User: The target is the biotin carboxyl carrier protein subunit of acetyl-CoA carboxylase from Comamonadaceae.

Target sequence: MKKIHSEISGSVWKVLVQPGQRVLAGEGLLIVESMKMEIPVDAPADGTVREVFVNEGEAVADGQWLVTLD

Starting antibody Fv, with heavy (HC) and light (LC) chains each numbered sequentially: VH: EVQLQQSGAELVRAGSSVKMSCKASGYTFTDYYMNWVKQRPGQGLEWIGYISPDDGYIKYNEKFKGKTTLTVDKSSSTAYMQLRSLTSEDSAVYFCARGDILGGASLLDYWGQGTTLTVSS VL: DIQMTQTTSSLSASLGDRVTISCRASQDIDGNLNWYQQKPDGTVKLLIYYASNLYSGVPSRFSGSGSGTDYSLTISNLEQEDIATYFCQQYLITPFTFGGGTKLEIK

This is the structural model for those sequences.
């Protein structure tokens, strides 16, 4: 189980995955918009998305837990 | 009741090291980051860094990266900060403060009482 | 690093007054700003997060506002326990940085 945290503060631009979805290392989980840049949050390893804690348009902060990956 | 109990005041010689503690109670230790903040007399606050007790992830303020080491002991719910090569510039009050993992590391909702460090020549 | 400036370092006001404390960021921080209160005994409390959200248990006489580079903390109906130093903090980019603080005294 891996907890995927935001490395920056901003807002959720897009959520690219849903619970139950299989992902490969490097695959995008979501995109954070910060200072008009679109910054992807990628899977660090292969896994299955267990839970996504944020929705598109929500503010996110540095260190915030975004996704659980099994 | 959430509490962060910091270790007592320290008087140490320049050039030495010190390790201070922050014992957490009243919440699930691994659900929160632990931040450390420096306050010099009559000055503002400086963020030193945070550590996740869950996985050991650390972010440092680059200004403090060579000065400090952050660690945790999950079994005792205690965070530690070691300062090395002490100078008079390190004399300050040091706070631990938790950040909610769901609200982000910077949301410092509970603070310890502070540990006063005095560095003598 | 993002510099946070509180140009007023000390402020005196009367009980019942409305006071406003200003905080300016060296660049647009898009509302990624918190406010903290440090009492004279050194205890620190979170007041406002994400520029304008009142933290749980904080009296409603505290409010935050602002956007871009300019932010404010407003205290209405000033009370004796509001004697403290107030700090803003940006969290857009690490290192997280604080303003220099505004010390509030009751005259």

Model: Every structure and binding outcome discussed here is computed rather than measured.

User: What does HC Gly104→Thr do?

Model: This CDR-H3 glycine lightly brushes target residues Ala61 through Gln64. With threonine, the design is a much poorer predicted binder. No reliable pose emerges, perhaps because there is little room for a side chain.

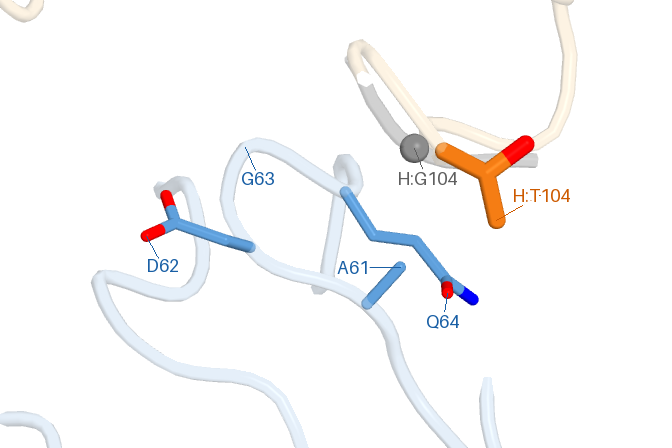
HC Gly104→Thr beside Ala61, Asp62, Gly63 and Gln64, with the old residue gray, the new one orange and the target blue. Here and below, any dashes link polar atoms that lie close in one sampled model; some don't hold up in repeat predictions, and the text doesn't count them.

User: And LC Asn32→Ile?

Model: The asparagine, in CDR-L1, grazes the target's Ser9 and Val60. The mutation is predicted to weaken binding. The pose becomes uncertain, and such faint original contacts don't explain why.

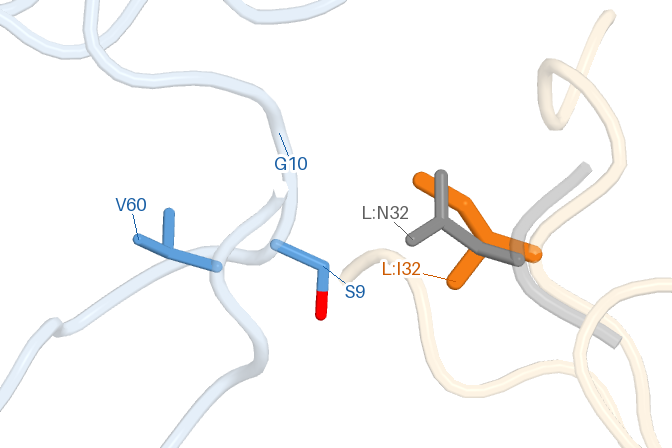
LC Asn32→Ile near target Ser9, Gly10 and Val60.

User: What about HC Lys59→Gly?

Model: This CDR-H2 lysine forms a salt bridge with target Asp62 and a hydrogen bond to the backbone of target Glu7. The design ranks far lower, without a dependable pose. Glycine can make neither link, so the lysine is probably an anchor.

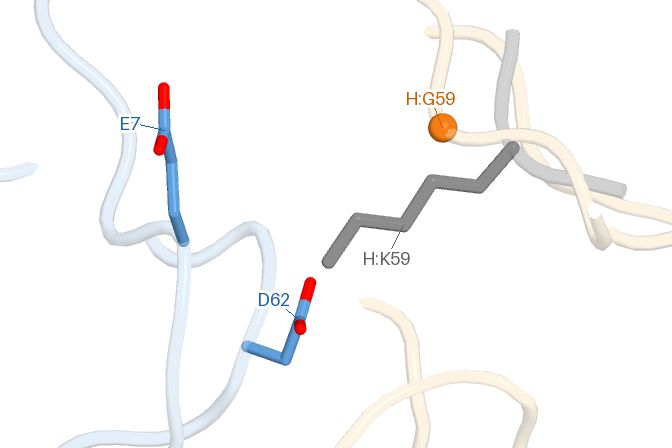
HC Lys59→Gly with target Glu7 and Asp62.

User: How does HC Tyr57→Arg fare?

Model: Tyr57, also in CDR-H2, has no lasting contact with the target. Arginine is predicted to strengthen binding, and this design becomes the template, the basis for further mutations and comparisons. The long side chain packs against and hydrogen-bonds to target His5, which likely explains the gain. HC Lys59 also settles against target Asp62, though HC Asp54 stops packing on target Lys3.

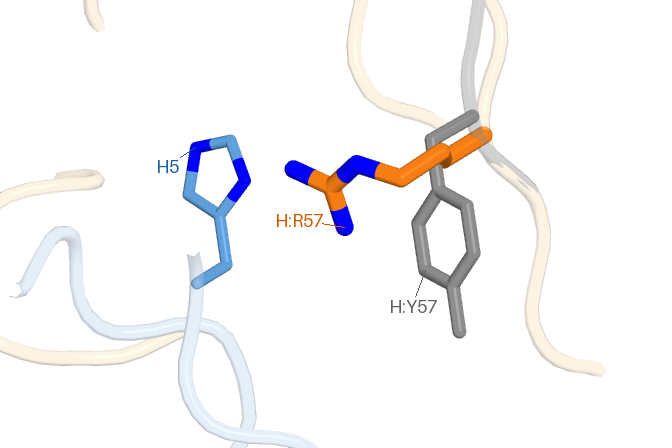
HC Tyr57→Arg with target His5.

User: What happens with LC Phe96→Ile?

Model: The CDR-L3 phenylalanine rests against target Asp62. The predicted effect is negative. Isoleucine makes no steady contact, and HC Lys59 loses its packing there too, suggesting that the larger ring helps enclose the aspartate.

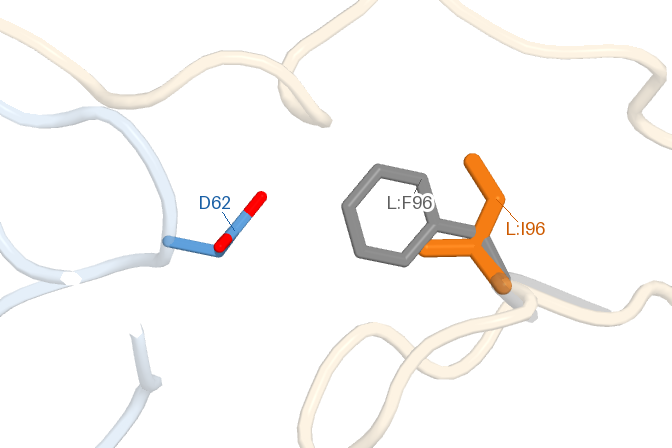
LC Phe96→Ile with target Asp62.

User: And LC Tyr91→Ser?

Model: This CDR-L3 tyrosine lies against target Ser9 and Ala61, and its backbone hydrogen-bonds to Ser9. Serine makes a far poorer predicted binder, with no trustworthy pose. So short a side chain may leave that backbone poorly supported.

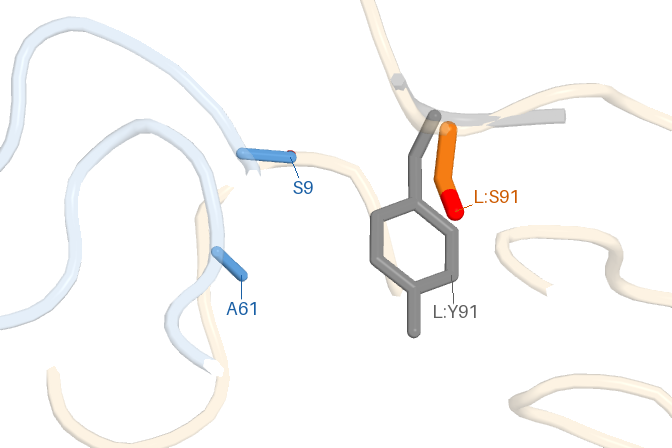
LC Tyr91→Ser with target Ser9 and Ala61.

User: What if HC Leu102→Phe and HC Gly104→Val come together?

Model: In CDR-H3, Leu102 leans on target Trp65, while Gly104 skims target Ala61 through Gln64. The pair is predicted to weaken binding sharply. Phenylalanine still meets Trp65 and valine grazes Ala61 and Gln64, but HC Arg57 loses its hydrogen bond to target His5. Crowding at 104 would fit the threonine result, although neither mutation is isolated.

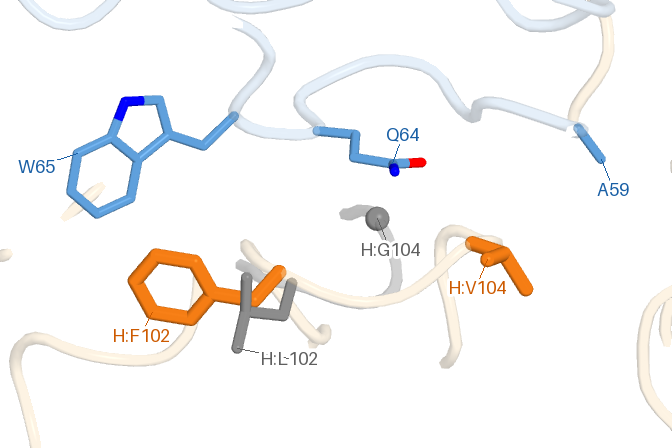
HC Gly104→Val and HC Leu102→Phe near target Ala59, Gln64 and Trp65, with the old binder laid onto the new pose.

User: And HC Asp54→Trp with HC Leu102→Phe?

Model: Asp54, in CDR-H2, forms a salt bridge with target Lys3, and Leu102 contacts target Trp65. This design ranks lower. Tryptophan packs against target His5, phenylalanine adds target Phe53, and HC Asp31 takes over the bridge to Lys3. However, HC Arg57 again loses its hydrogen bond to His5, which may outweigh the added packing. The blame can't be divided between the mutations.

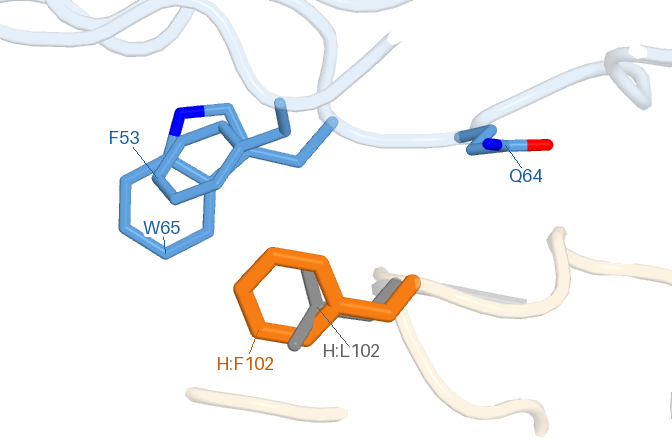
HC Leu102→Phe with target Phe53, Gln64 and Trp65.

User: What about LC Tyr91→Asp with LC Ile93→Val?

Model: Tyr91 engages target Ser9 and Ala61, and Ile93 sits against target Met35. The predicted effect is strongly negative, and no convincing pose is found. Both side chains shrink, and aspartate brings negative charge toward an acidic patch, so either could contribute.

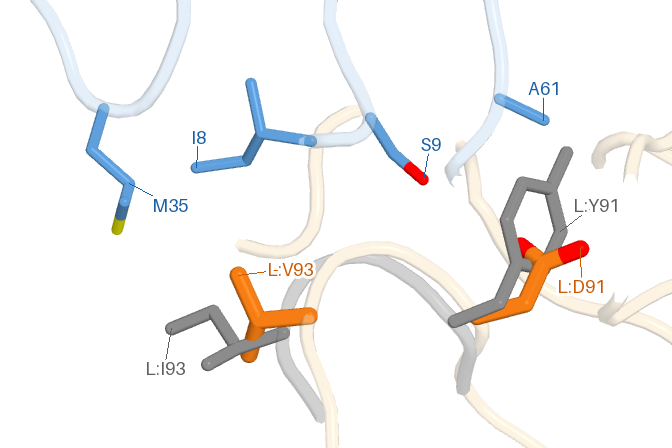
LC Tyr91→Asp and LC Ile93→Val near target Ile8, Ser9, Met35 and Ala61, with the variant laid onto the earlier pose.

User: What does HC Tyr50→Arg do?

Model: This CDR-H2 tyrosine hydrogen-bonds to target Asp62. The design is a better predicted binder and becomes the template. Arginine forms a salt bridge with Asp62, and that charge pairing is the likely benefit. Elsewhere, HC Ile101 and Leu102 lose contacts with target Trp65, Ile101 packs against target Gln64, and LC Leu92 gains a backbone hydrogen bond with target Ser9.

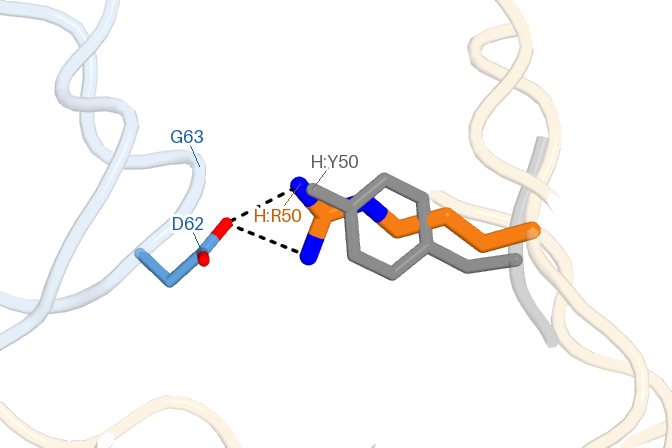
HC Tyr50→Arg with target Asp62 and Gly63.

User: And LC Tyr91→Gln?

Model: The tyrosine still packs against target Ser9 and Ala61, with its backbone bonded to Ser9. Predicted binding is about unchanged, so the template stays. Glutamine keeps the bond but loses the packing, while HC Arg50 and Gly104 gain hydrogen bonds to the target backbone, possibly compensating. The ring appears dispensable in this template, and glutamine's length may provide support that serine and aspartate cannot.

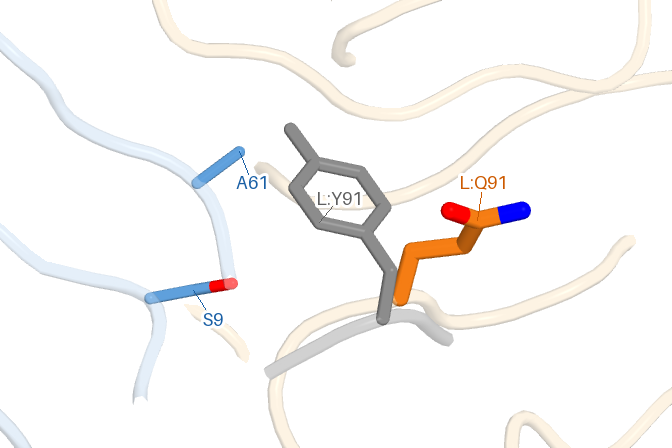
LC Tyr91→Gln with target Ser9 and Ala61.

User: How about LC Leu92→Gln?

Model: The leucine contacts target Ser9 and Met35 and shares a backbone hydrogen bond with Ser9. This design ranks much lower. Glutamine keeps that bond and the Met35 contact, and adds hydrogen bonds to target Ser9 and Ser34, but stops packing against Ser9. The contacts hardly explain so large a drop, though burying a polar amide may cost more than its bonds repay.

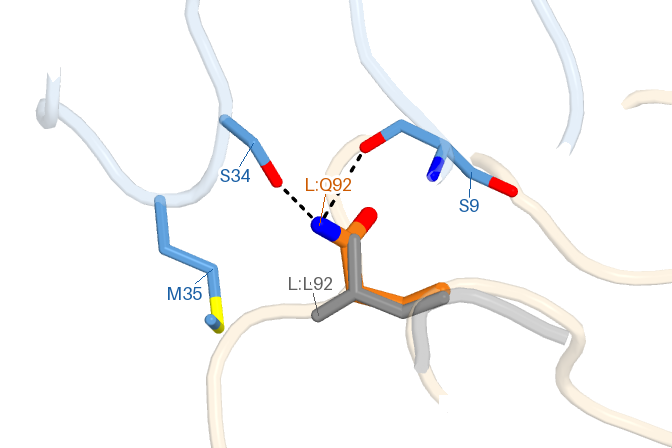
LC Leu92→Gln with target Ser9, Ser34 and Met35.

User: What comes of HC Arg57→Phe?

Model: The arginine packs against and hydrogen-bonds to target His5. Phenylalanine is predicted to weaken binding. Like the original tyrosine, it finds no steady contact, and HC Lys59 loses its salt bridges to target Glu7 and Asp62. Arginine's flexible reach and polar tip seem to suit this spot better than a ring.

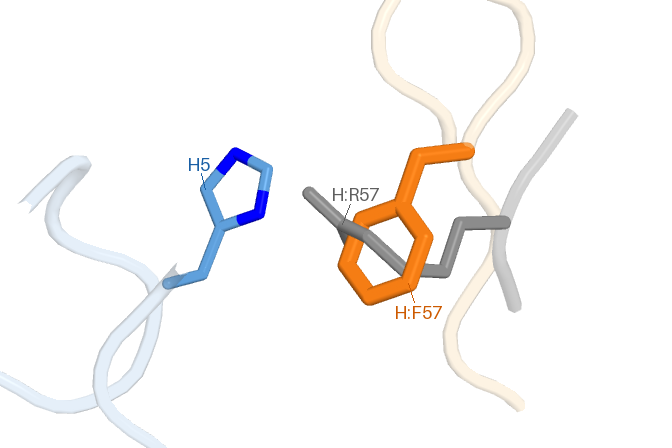
HC Arg57→Phe with target His5.

User: And HC Ser106→Tyr with LC Thr94→Val?

Model: Both barely reach target Asp62, and Ser106 also brushes target Ala61. The predicted effect is positive, making this the new template. The new side chains remain marginal contacts, while HC Arg50 gains a hydrogen bond to the Asp62 backbone. LC Tyr91 loses its packing on Ala61, and LC Leu92 its bond to target Ser9. The benefit may be indirect, and neither mutation can be credited alone.

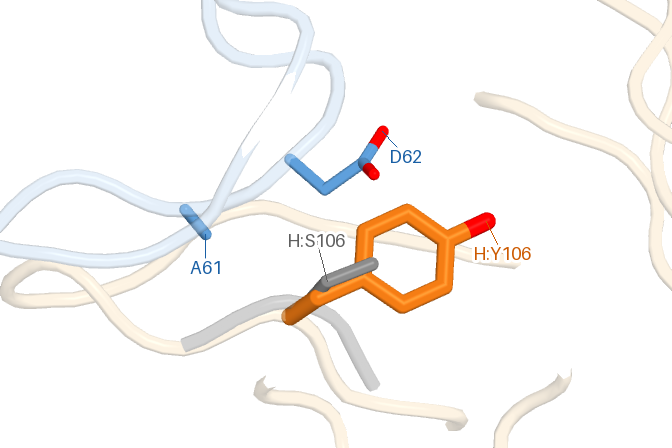
HC Ser106→Tyr with target Ala61 and Asp62.

User: What about HC Arg50→Tyr with LC Tyr91→Asp?

Model: Arg50 holds target Asp62 through a salt bridge, packing and a hydrogen bond to its backbone, while Tyr91's backbone bonds to target Ser9. The result is a much poorer predicted binder with no settled pose. Removing a positive charge and adding a negative one probably both hurt near Asp62, but their shares are unknown.

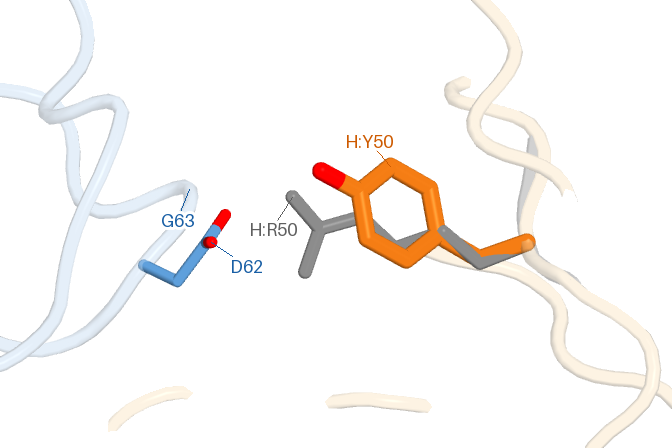
HC Arg50→Tyr near target Asp62 and Gly63, with the variant laid onto the earlier pose.

User: And HC Gly104→Ser?

Model: The glycine now skims target Ala59, Val60, Ala61 and Gln64. Serine is predicted to weaken binding greatly. It packs against Ala59 and hydrogen-bonds to its backbone, but LC Tyr50 loses its contact there, and HC Arg50 loses its bond to the backbone of target Asp62. Together with threonine and valine, this suggests that the loop needs glycine's small size or backbone freedom.

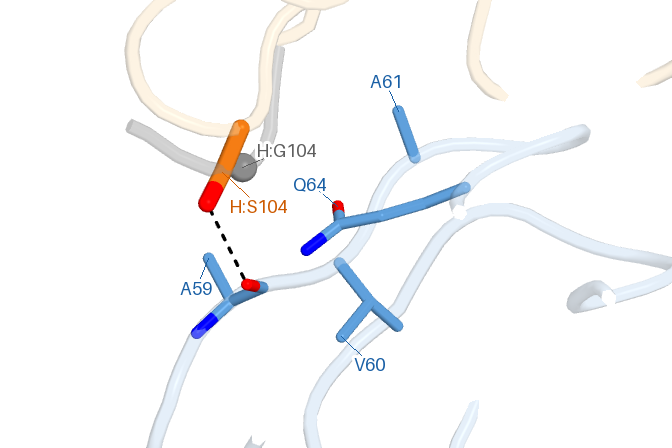
HC Gly104→Ser with target Ala59, Val60, Ala61 and Gln64.

User: Which design is best overall, and what does this target want?

Model: The best carries HC Tyr50→Arg, Tyr57→Arg and Ser106→Tyr, plus LC Thr94→Val. It ranks far higher than the start, with a confidently predicted interface.

Its sequence: VH: EVQLQQSGAELVRAGSSVKMSCKASGYTFTDYYMNWVKQRPGQGLEWIGRISPDDGRIKYNEKFKGKTTLTVDKSSSTAYMQLRSLTSEDSAVYFCARGDILGGAYLLDYWGQGTTLTVSS VL: DIQMTQTTSSLSASLGDRVTISCRASQDIDGNLNWYQQKPDGTVKLLIYYASNLYSGVPSRFSGSGSGTDYSLTISNLEQEDIATYFCQQYLIVPFTFGGGTKLEIK

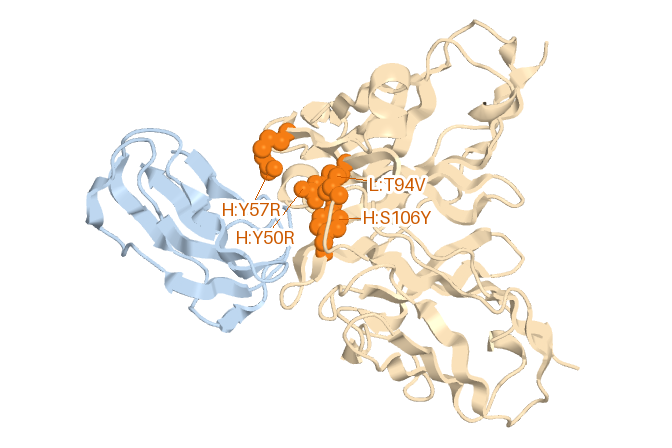
The whole final complex, with the target pale blue, the binder pale orange and the changed side chains as orange spheres.

The predictions favor long, positively charged side chains in CDR-H2: HC Arg50 and Lys59 around target Asp62, with Lys59 also reaching Glu7, and HC Arg57 against target His5. HC Asp54 pairs with target Lys3, while HC Tyr33 and Ile101 cover target Gly63, Ala61 and Gln64.

On the light chain, they favor hydrophobic Leu92 by target Ser9, the ring of Phe96, and tyrosine or glutamine at 91, whose backbone bonds to Ser9. LC Ile93 meets target Met35, and LC Asn32 fares better than isoleucine. HC Tyr106 and LC Val94 are supported only as a pair.

The predictions argue against replacing HC Gly104, removing positive charge near target Asp62, placing phenylalanine or tyrosine at HC 57, or putting short side chains at LC 91. Extra hydrogen bonds alone, as with LC Gln92 and HC Ser104, do not make a better predicted binder.